Client: The target is an HTH merR-type domain-containing protein from Actinomycetes: MCGYVSGVPPKYVPTGEAAREIGVGRATLARWWSDGLVKPALVTAGGHARWDVDDLKRQLAERPRASGG

The starting nanobody, numbered sequentially: QVQLVETGGGLVQPGGSLRLSCAASGFTPGIVLMGWARQVPGKGLEWVSYIFISGSAEYQDSVKGRFTISRDNAKSTVYLQMNSLKPEDTAVYYCATLSYDEAVGDLHGSWGQGTQVTVSS

Structure prediction before any mutation:
Amino acid sequence: MCGYVSGVPPKYVPTGEAAREIGVGRATLARWWSDGLVKPALVTAGGHARWDVDDLKRQLAERPRASGG
Amino acid sequence: QVQLVETGGGLVQPGGSLRLSCAASGFTPGIVLMGWARQVPGKGLEWVSYIFISGSAEYQDSVKGRFTISRDNAKSTVYLQMNSLKPEDTAVYYCATLSYDEAVGDLHGSWGQGTQVTVSS
């Protein structure tokens, strides 16, 4: 079954929900994806991004360290 | 540009507490996250805790349960409450932000000058 995994399943959410979880607008997160600044967990056949919010947060938190703190 | 000012560092005995503050000056639209990193003597720079505009917070495993991050959006200020301090928490603590610069199309990090925290018996 595609939607079932024993243990703690990953939650994949649409762009709007992921944006709300970090406090930005939907269009902003979509632009970040379009510009290659962040990556969704997967993209559906219809071209709709799906996000793992914890992974998105990790990607963003790593950027200040990478820029040379 | 965002300028960051850290306060609240100092000398404290093991088991003591300190509260760090970091104020972002000027108009700060586009700040996505604020947080704290530390430079421990003899080690590299490491994240301690960060908090998003939404209020969602993350912590390094070694500080969970002892440190609490919070933010006051109206004041563009982030706080780190540090309880049960240990000698291994001794470090320079830096405030850090991540901002989105729409004109360039990039996510940009900014850092404060740091505040010393020393935990010594």
């Amino acid at each position: 079954m595609c939607g079932y995994v024993s243990g703690v399943p990953p939650k994949y959410v649409p762009t709007g929900e992921a944006a709300r979880e970090i406090g930005v607008g939907r269009a902003t997160l979509a632009r970040w994806w379009s510009d290659g600044l962040v990556k969704p967990a997967l993209v559906t056949a219809g071209g709709h991004a799906r996000w793992d919010v914890d992974d998105l947060k990790r990607q963003l938190a790593e950027r200040p360290r990478a820029s040379g703190g | 540009q965002v300028q960051l000012v850290e306060t609240g560092g100092g000398l404290v005995q093991p088991g003591g507490s300190l509260r760090l503050s970091c104020a972002a000056s000027g108009f700060t639209p586009g700040i996505v996250l604020m947080g704290w990193a530390r430079q421990v003597p003899g080690k590299g720079l490491e994240w301690v805790s960060y908090i998003f505009i939404s209020g969602s917070a993350e912590y390094q495993d070694s500080v969970k349960g002892r440190f609490t991050i919070s933010r006051d959006n109206a004041k563009s200020t982030v706080y780190l409450q540090m309880n049960s301090l240990k000698p291994e928490d001794t470090a320079v603590y830096y405030c850090a932000t991540l901002s989105y610069d729409e004109a360039v199309g990039d996510l940009h990090g900014s850092w404060g000058q740091g505040t010393q925290v020393t935990v010594s018996s």

Consultant: All structures and binding effects here come from a prediction model, not from laboratory measurement.

Client: What happens with F52→E and G105→L? In CDR2, F52 rests against target I22, K57 and L60; in CDR3, G105 grazes target D35 and L37.

Consultant: The predicted effect is strongly negative, and the model cannot place the variant reliably. A charge facing greasy side chains is a plausible cause, though the added bulk at 105 could contribute.

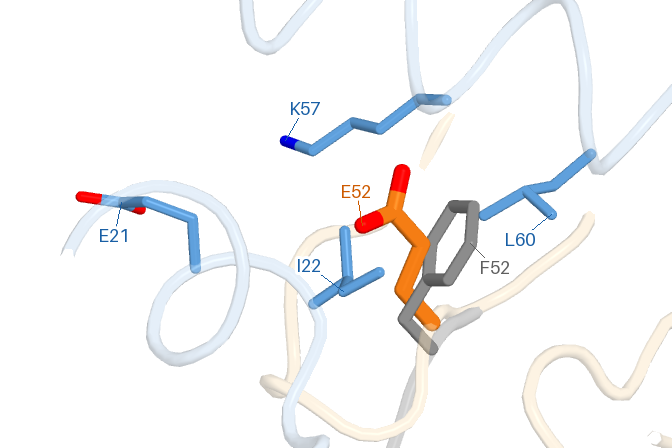
F52→E overlaid on the earlier pose near target E21, I22, K57 and L60, with the old side chain gray, the new one orange and the target blue. Dashes in these pictures mark polar contacts in a single prediction; the text counts only contacts that most of the models share.

Client: And Y100→E? This CDR3 tyrosine lies against target T28 and W32.

Consultant: The variant is less likely to bind, by the model, and its placement is uncertain. Glutamate is probably a poor substitute for a ring beside the target's tryptophan.

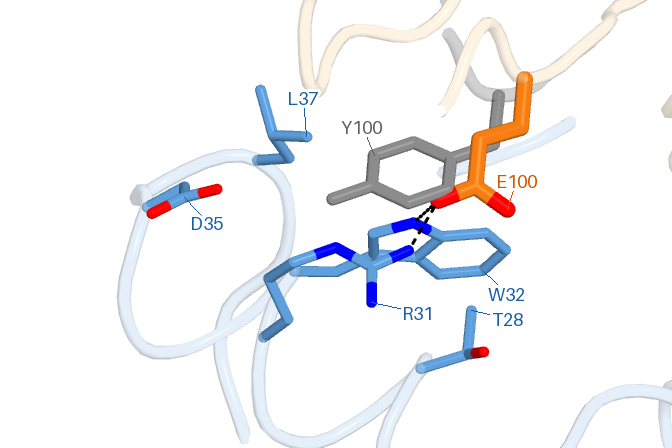
Y100→E with target T28, R31, W32, D35 and L37.

Client: What about E58→L in CDR2? The glutamate sits near target D54, also negative.

Consultant: It is predicted to strengthen binding, and becomes the incumbent. Leucine lies along target K57 and R58. Removing the repulsion and covering their hydrocarbon stems apparently outweighs the loss of framework hydrogen bonds, from L45 to target R65 and W47 to target A61.

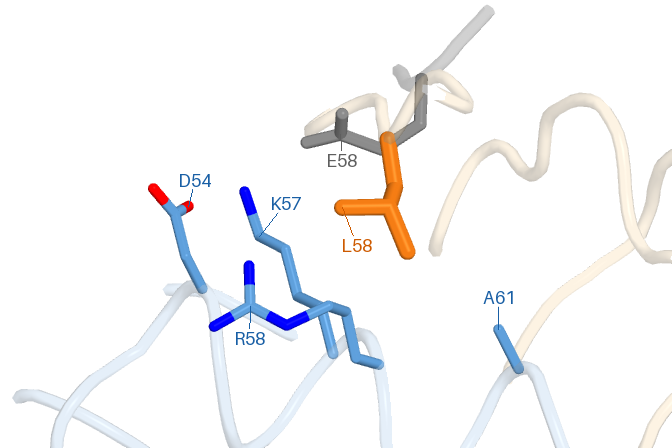
E58→L with target D54, K57, R58 and A61.

Client: Next is L98→I in CDR3, where leucine meets target L60, R63 and P64.

Consultant: The model makes binding much less likely. Isoleucine retains only target P64, and binder E102 loses its salt bridge to target R31. Branching nearer the backbone seems to cost the reach this position needs.

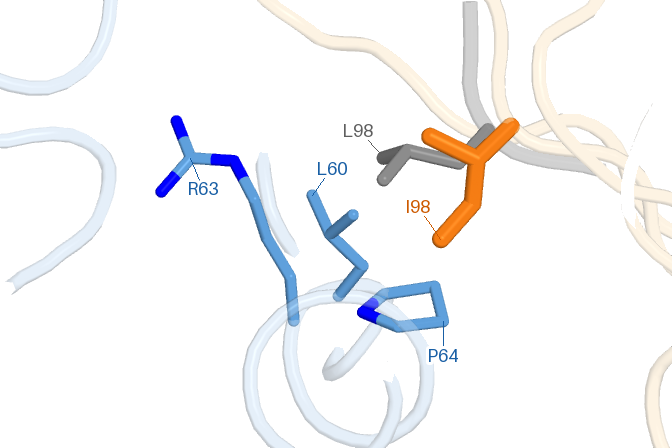
L98→I with target L60, R63 and P64.

Client: How do S54→Y and L107→E fare? In CDR2, S54 touches target I22 and hydrogen-bonds to target E21's backbone. In CDR3, L107 nestles against target W32, L37 and R63.

Consultant: Together they are predicted to weaken binding greatly, and no dependable arrangement emerges. Tyrosine may crowd the serine's site, or glutamate may suit the largely nonpolar patch poorly.

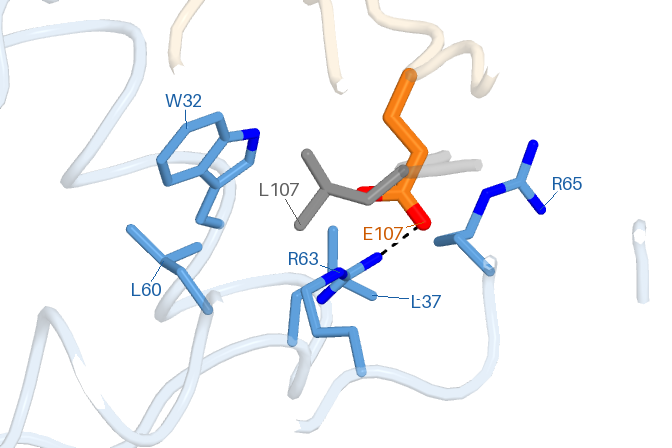
L107→E with target W32, L37, L60, R63 and R65.

Client: And S56→Y with A96→Q? CDR2's S56 hydrogen-bonds to target K57, while CDR3's A96 brushes target P64.

Consultant: The predicted effect is strongly negative. Tyrosine lies against target E21 and K57, hydrogen-bonding to the former, and glutamine meets target P64. Framework W47 shifts from target A61 to R65, so the added bulk may displace the nanobody despite the new contacts.

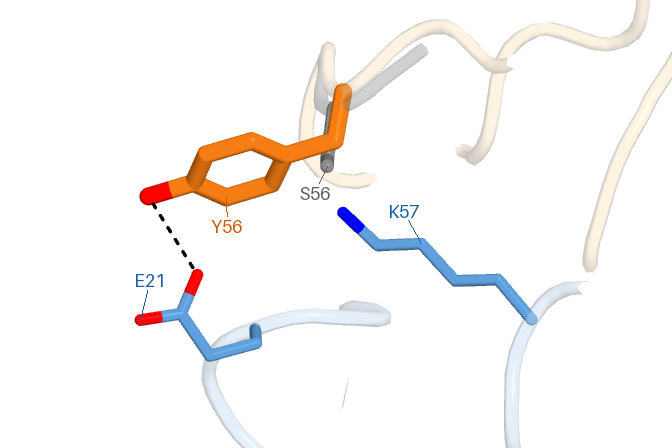
S56→Y with target E21 and K57.

Client: What does L33→I do in CDR1? The leucine touches target L60.

Consultant: This variant is far less likely to bind, by the model, which finds no convincing fit. Since isoleucine is similarly greasy, side-chain shape probably matters here.

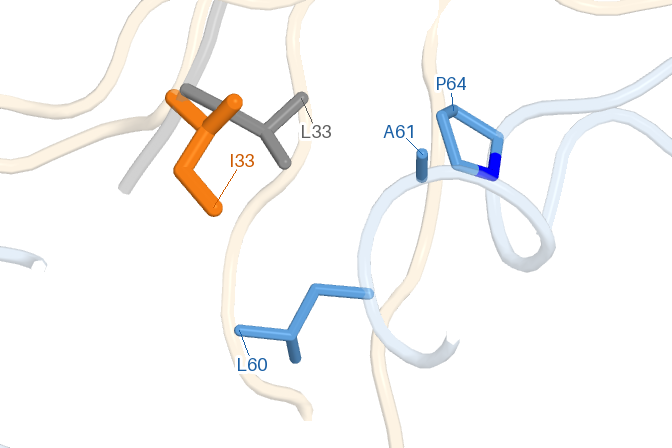
L33→I overlaid on the earlier pose near target L60, A61 and P64.

Client: Then I53→L with L107→Q? CDR2's I53 sits against target G23, and L107 against target W32, L37 and R63.

Consultant: Predicted binding weakens sharply, with no trustworthy placement. Both polar replacements at 107 fare badly, suggesting a need for nonpolar contact, but each comes with another mutation.

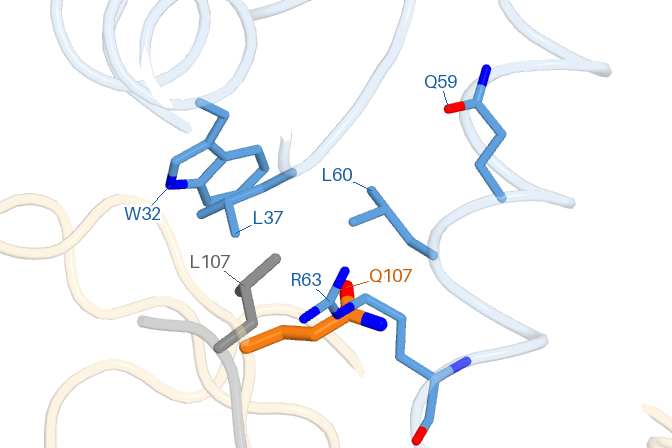
L107→Q overlaid on the earlier pose near target W32, L37, Q59, L60 and R63.

Client: What about F52→L alone? The ring spans target I22, K57 and L60.

Consultant: The predicted effect is negative. Leucine keeps target I22 and K57 but misses L60, so it seems too small to bridge these helical residues.

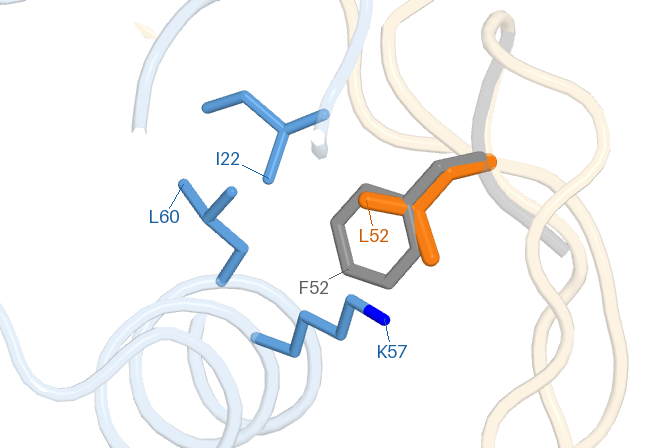
F52→L with target I22, K57 and L60.

Client: And T97→A with L98→S in CDR3? T97 skims target P64; L98 contacts target L60, R63 and P64.

Consultant: Binding becomes much less likely in the model, and the complex is poorly defined. Losing leucine's nonpolar bulk is a reasonable suspect, given the isoleucine result, though the alanine may share responsibility.

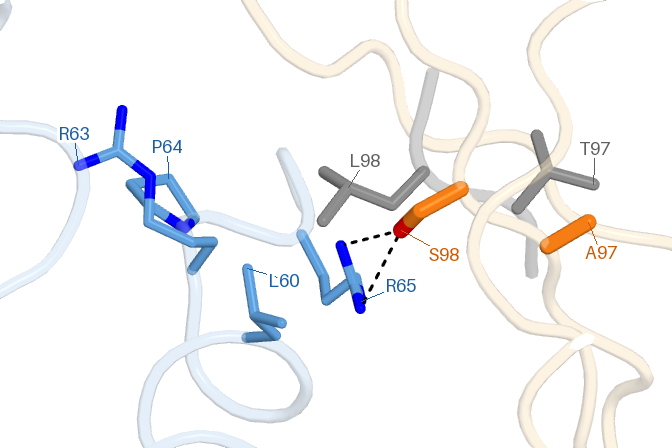
T97→A and L98→S with target L60, R63, P64 and R65.

Client: How about S54→M and D106→N? S54 touches target I22 and bonds to target E21's backbone; CDR3's D106 forms a salt bridge with target R63.

Consultant: The pair is predicted to weaken binding substantially. Methionine meets target G23 instead, and asparagine holds no lasting contact. A hydroxyl's hydrogen bond and a charge pair vanish together, so either loss could matter.

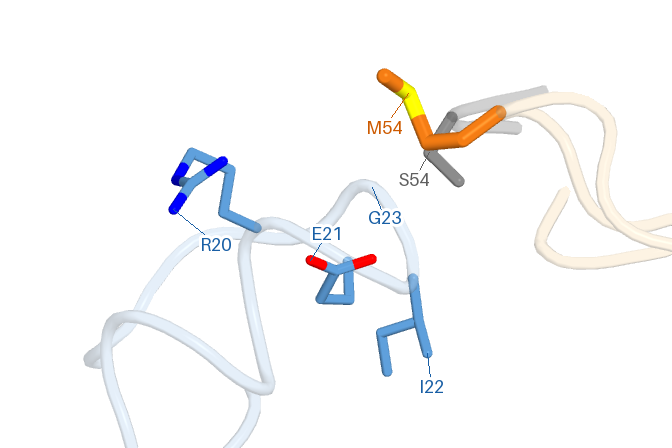
S54→M with target R20, E21, I22 and G23.

Client: What if S56→A removes the hydroxyl that bonds to target K57?

Consultant: Predicted binding is essentially unchanged, and the incumbent stays. Alanine only brushes target E21 and K57, so that hydrogen bond appears dispensable.

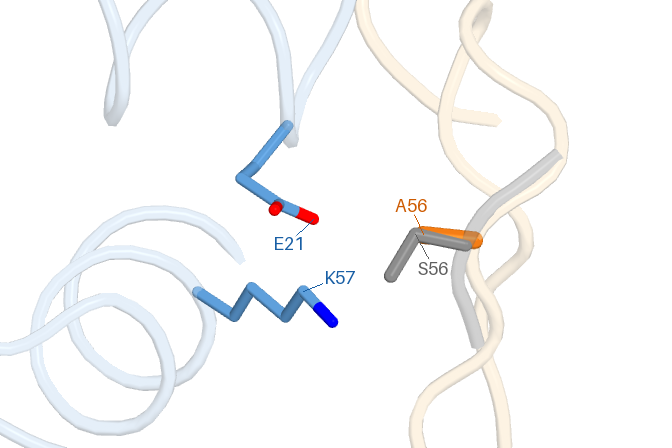
S56→A with target E21 and K57.

Client: Next come F52→W and T97→L. F52 covers target I22, K57 and L60, and T97 just reaches target P64.

Consultant: The predicted effect is negative, and large. Tryptophan keeps the phenylalanine's partners, leucine makes no stable target contact, and binder W47 leaves target A61. Either larger residue might distort the fit, but the contacts do not clearly explain the drop.

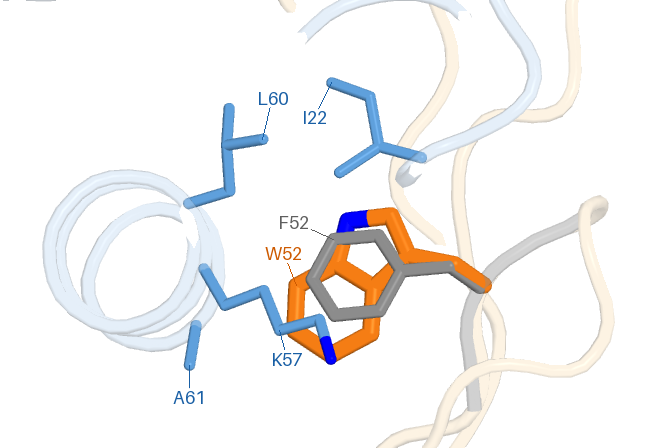
F52→W with target I22, K57, L60 and A61.

Client: And A57→T with L107→F? CDR2's A57 grazes target K57, while L107 rests against target W32, L37 and R63.

Consultant: This variant is more likely to bind, by the model, and becomes the incumbent. Phenylalanine also reaches target L60, and T57 makes a backbone hydrogen bond to target K57. Binder S54 gains a main-chain bond with target I22, while binder E102 loses its bridge to target R31. Fuller packing or better CDR2 anchoring could explain the gain.

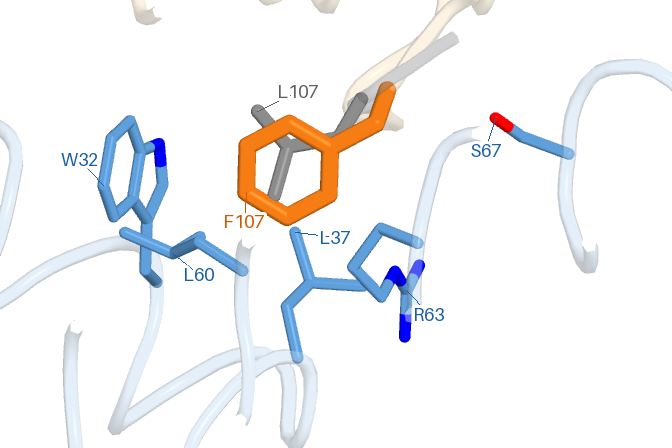
L107→F with target W32, L37, L60, R63 and S67.

Client: What do I53→N and L58→Y do? I53 touches target G23, and L58 lies along target K57 and R58.

Consultant: They are predicted to weaken binding. Asparagine keeps target G23, but tyrosine finds no consistent partner. Binder W47 regains its bond to target A61, yet the new S54 and T57 bonds disappear, as does binder Y50's contact with target P64. CDR2 seems to sit less snugly.

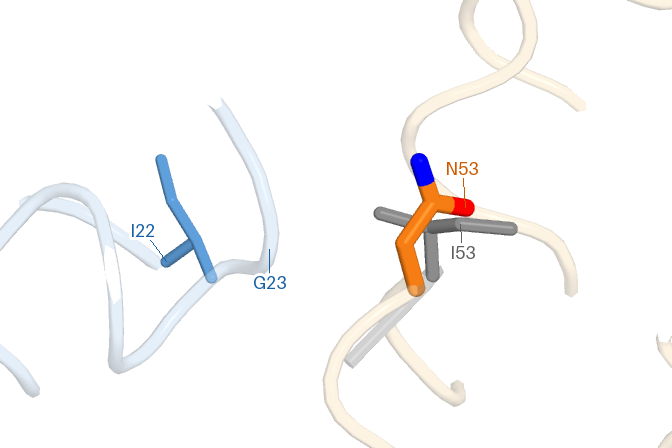
I53→N with target I22 and G23.

Client: And F52→L paired with L58→S? F52 contacts target I22, K57 and L60; L58 contacts target K57 and R58.

Consultant: Here the predicted effect is strongly negative. L52 again misses target L60, and serine makes no sustained contact. Binder L33 gains target A61 and the E102 bridge returns, but binder Y50 and G109 lose target P64 and S67, respectively. The drop exceeds that of F52→L alone, suggesting L58 contributes, although the incumbent differs.

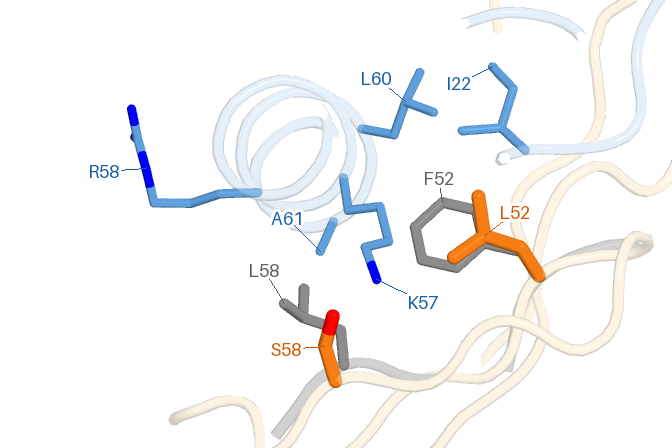
F52→L and L58→S with target I22, K57, R58, L60 and A61.

Client: How about F107→L with G109→A in CDR3? F107 meets target W32, L37, L60 and R63; G109's backbone hydrogen-bonds to target S67.

Consultant: The predicted effect is about neutral, so the incumbent stays. Leucine gives up target L60, and alanine touches target P64, which binder Y50 leaves. Either the ring adds little or alanine offsets its loss.

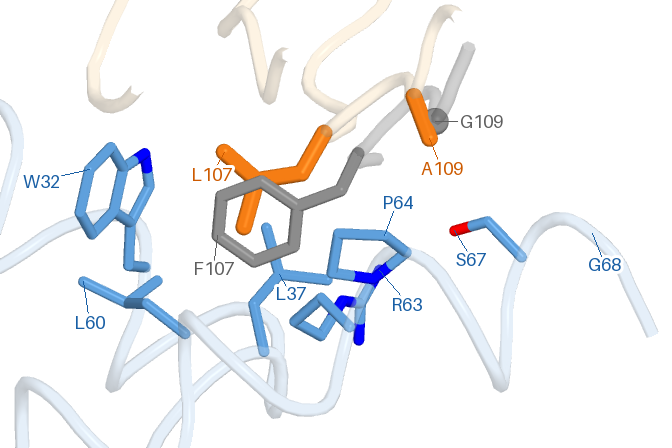
F107→L and G109→A with target W32, L37, L60, R63, P64, S67 and G68.

Client: What about V32→L in CDR1 with Y100→S? Both original residues lean against target W32.

Consultant: The model rates binding less likely. Leucine maintains the contact, but serine scarcely reaches it. Binder Y50 loses target P64, and binder S54 its main-chain bond with target I22. Uncovering the tryptophan is a plausible cause, consistent with Y100→E, though leucine's part is unresolved.

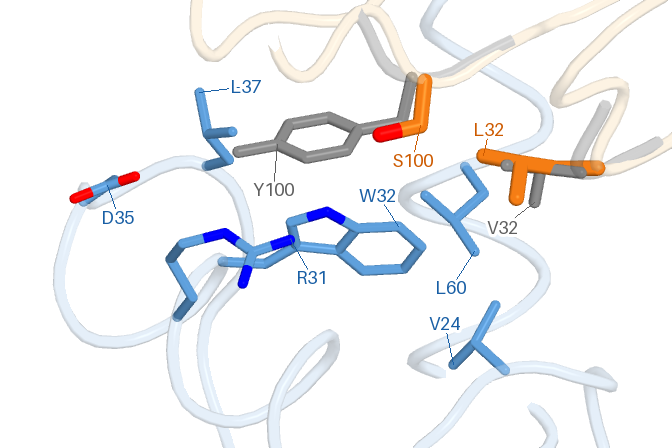
V32→L and Y100→S with target V24, R31, W32, D35, L37 and L60.

Client: And I53→K with G109→S? I53 sits against target G23, and G109's backbone bonds to target S67.

Consultant: The predicted effect is positive, making this the incumbent. K53 keeps target G23 and adds a main-chain bond with target I22, while binder S56 bonds to target E21's backbone. S109 touches target P64, which binder Y50 leaves. Lysine forms no salt bridge, so better backbone pairing may be the benefit, though neither mutation is isolated.

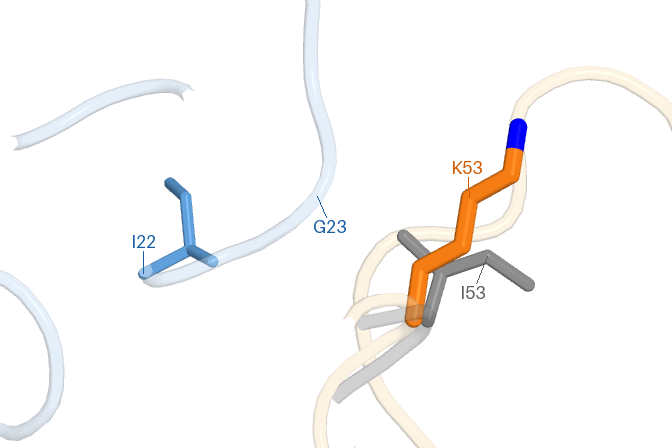
I53→K with target I22 and G23.

Client: Which design comes out best overall?

Consultant: That last variant, carrying I53→K, A57→T, E58→L, L107→F and G109→S. It is much more likely to bind than the start, by the model, and its interface is confidently predicted.

Its sequence is: QVQLVETGGGLVQPGGSLRLSCAASGFTPGIVLMGWARQVPGKGLEWVSYIFKSGSTLYQDSVKGRFTISRDNAKSTVYLQMNSLKPEDTAVYYCATLSYDEAVGDFHSSWGQGTQVTVSS

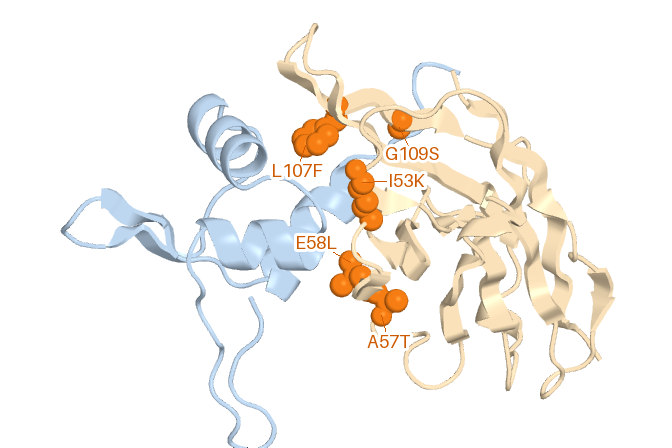
The final complex, with the target pale blue, the nanobody pale orange and side chains that differ from the start as orange spheres.

Client: So what does this target want from a binder?

Consultant: The predictions favor well-fitted nonpolar side chains around target L60: leucines at binder 33 and 98, phenylalanine at 52, and phenylalanine or leucine at 107. Target W32 is best covered by binder Y100, supported by V32. Leucine at binder 58 suits the stems of target K57 and R58.

Around that core, the favored design has CDR2 hydrogen bonds to the target's E21 and I22 backbone, a small serine at binder 54, and binder D106 paired with target R63, though these are never tested singly. Binder 56 accepts serine or alanine.

The predictions argue against an acid near target D54 or at binder 100, isoleucine at 33 or 98, and shrinking F52. Less certainly, they disfavor polar residues at 107 and extra bulk at 54, 56, 96 or 97.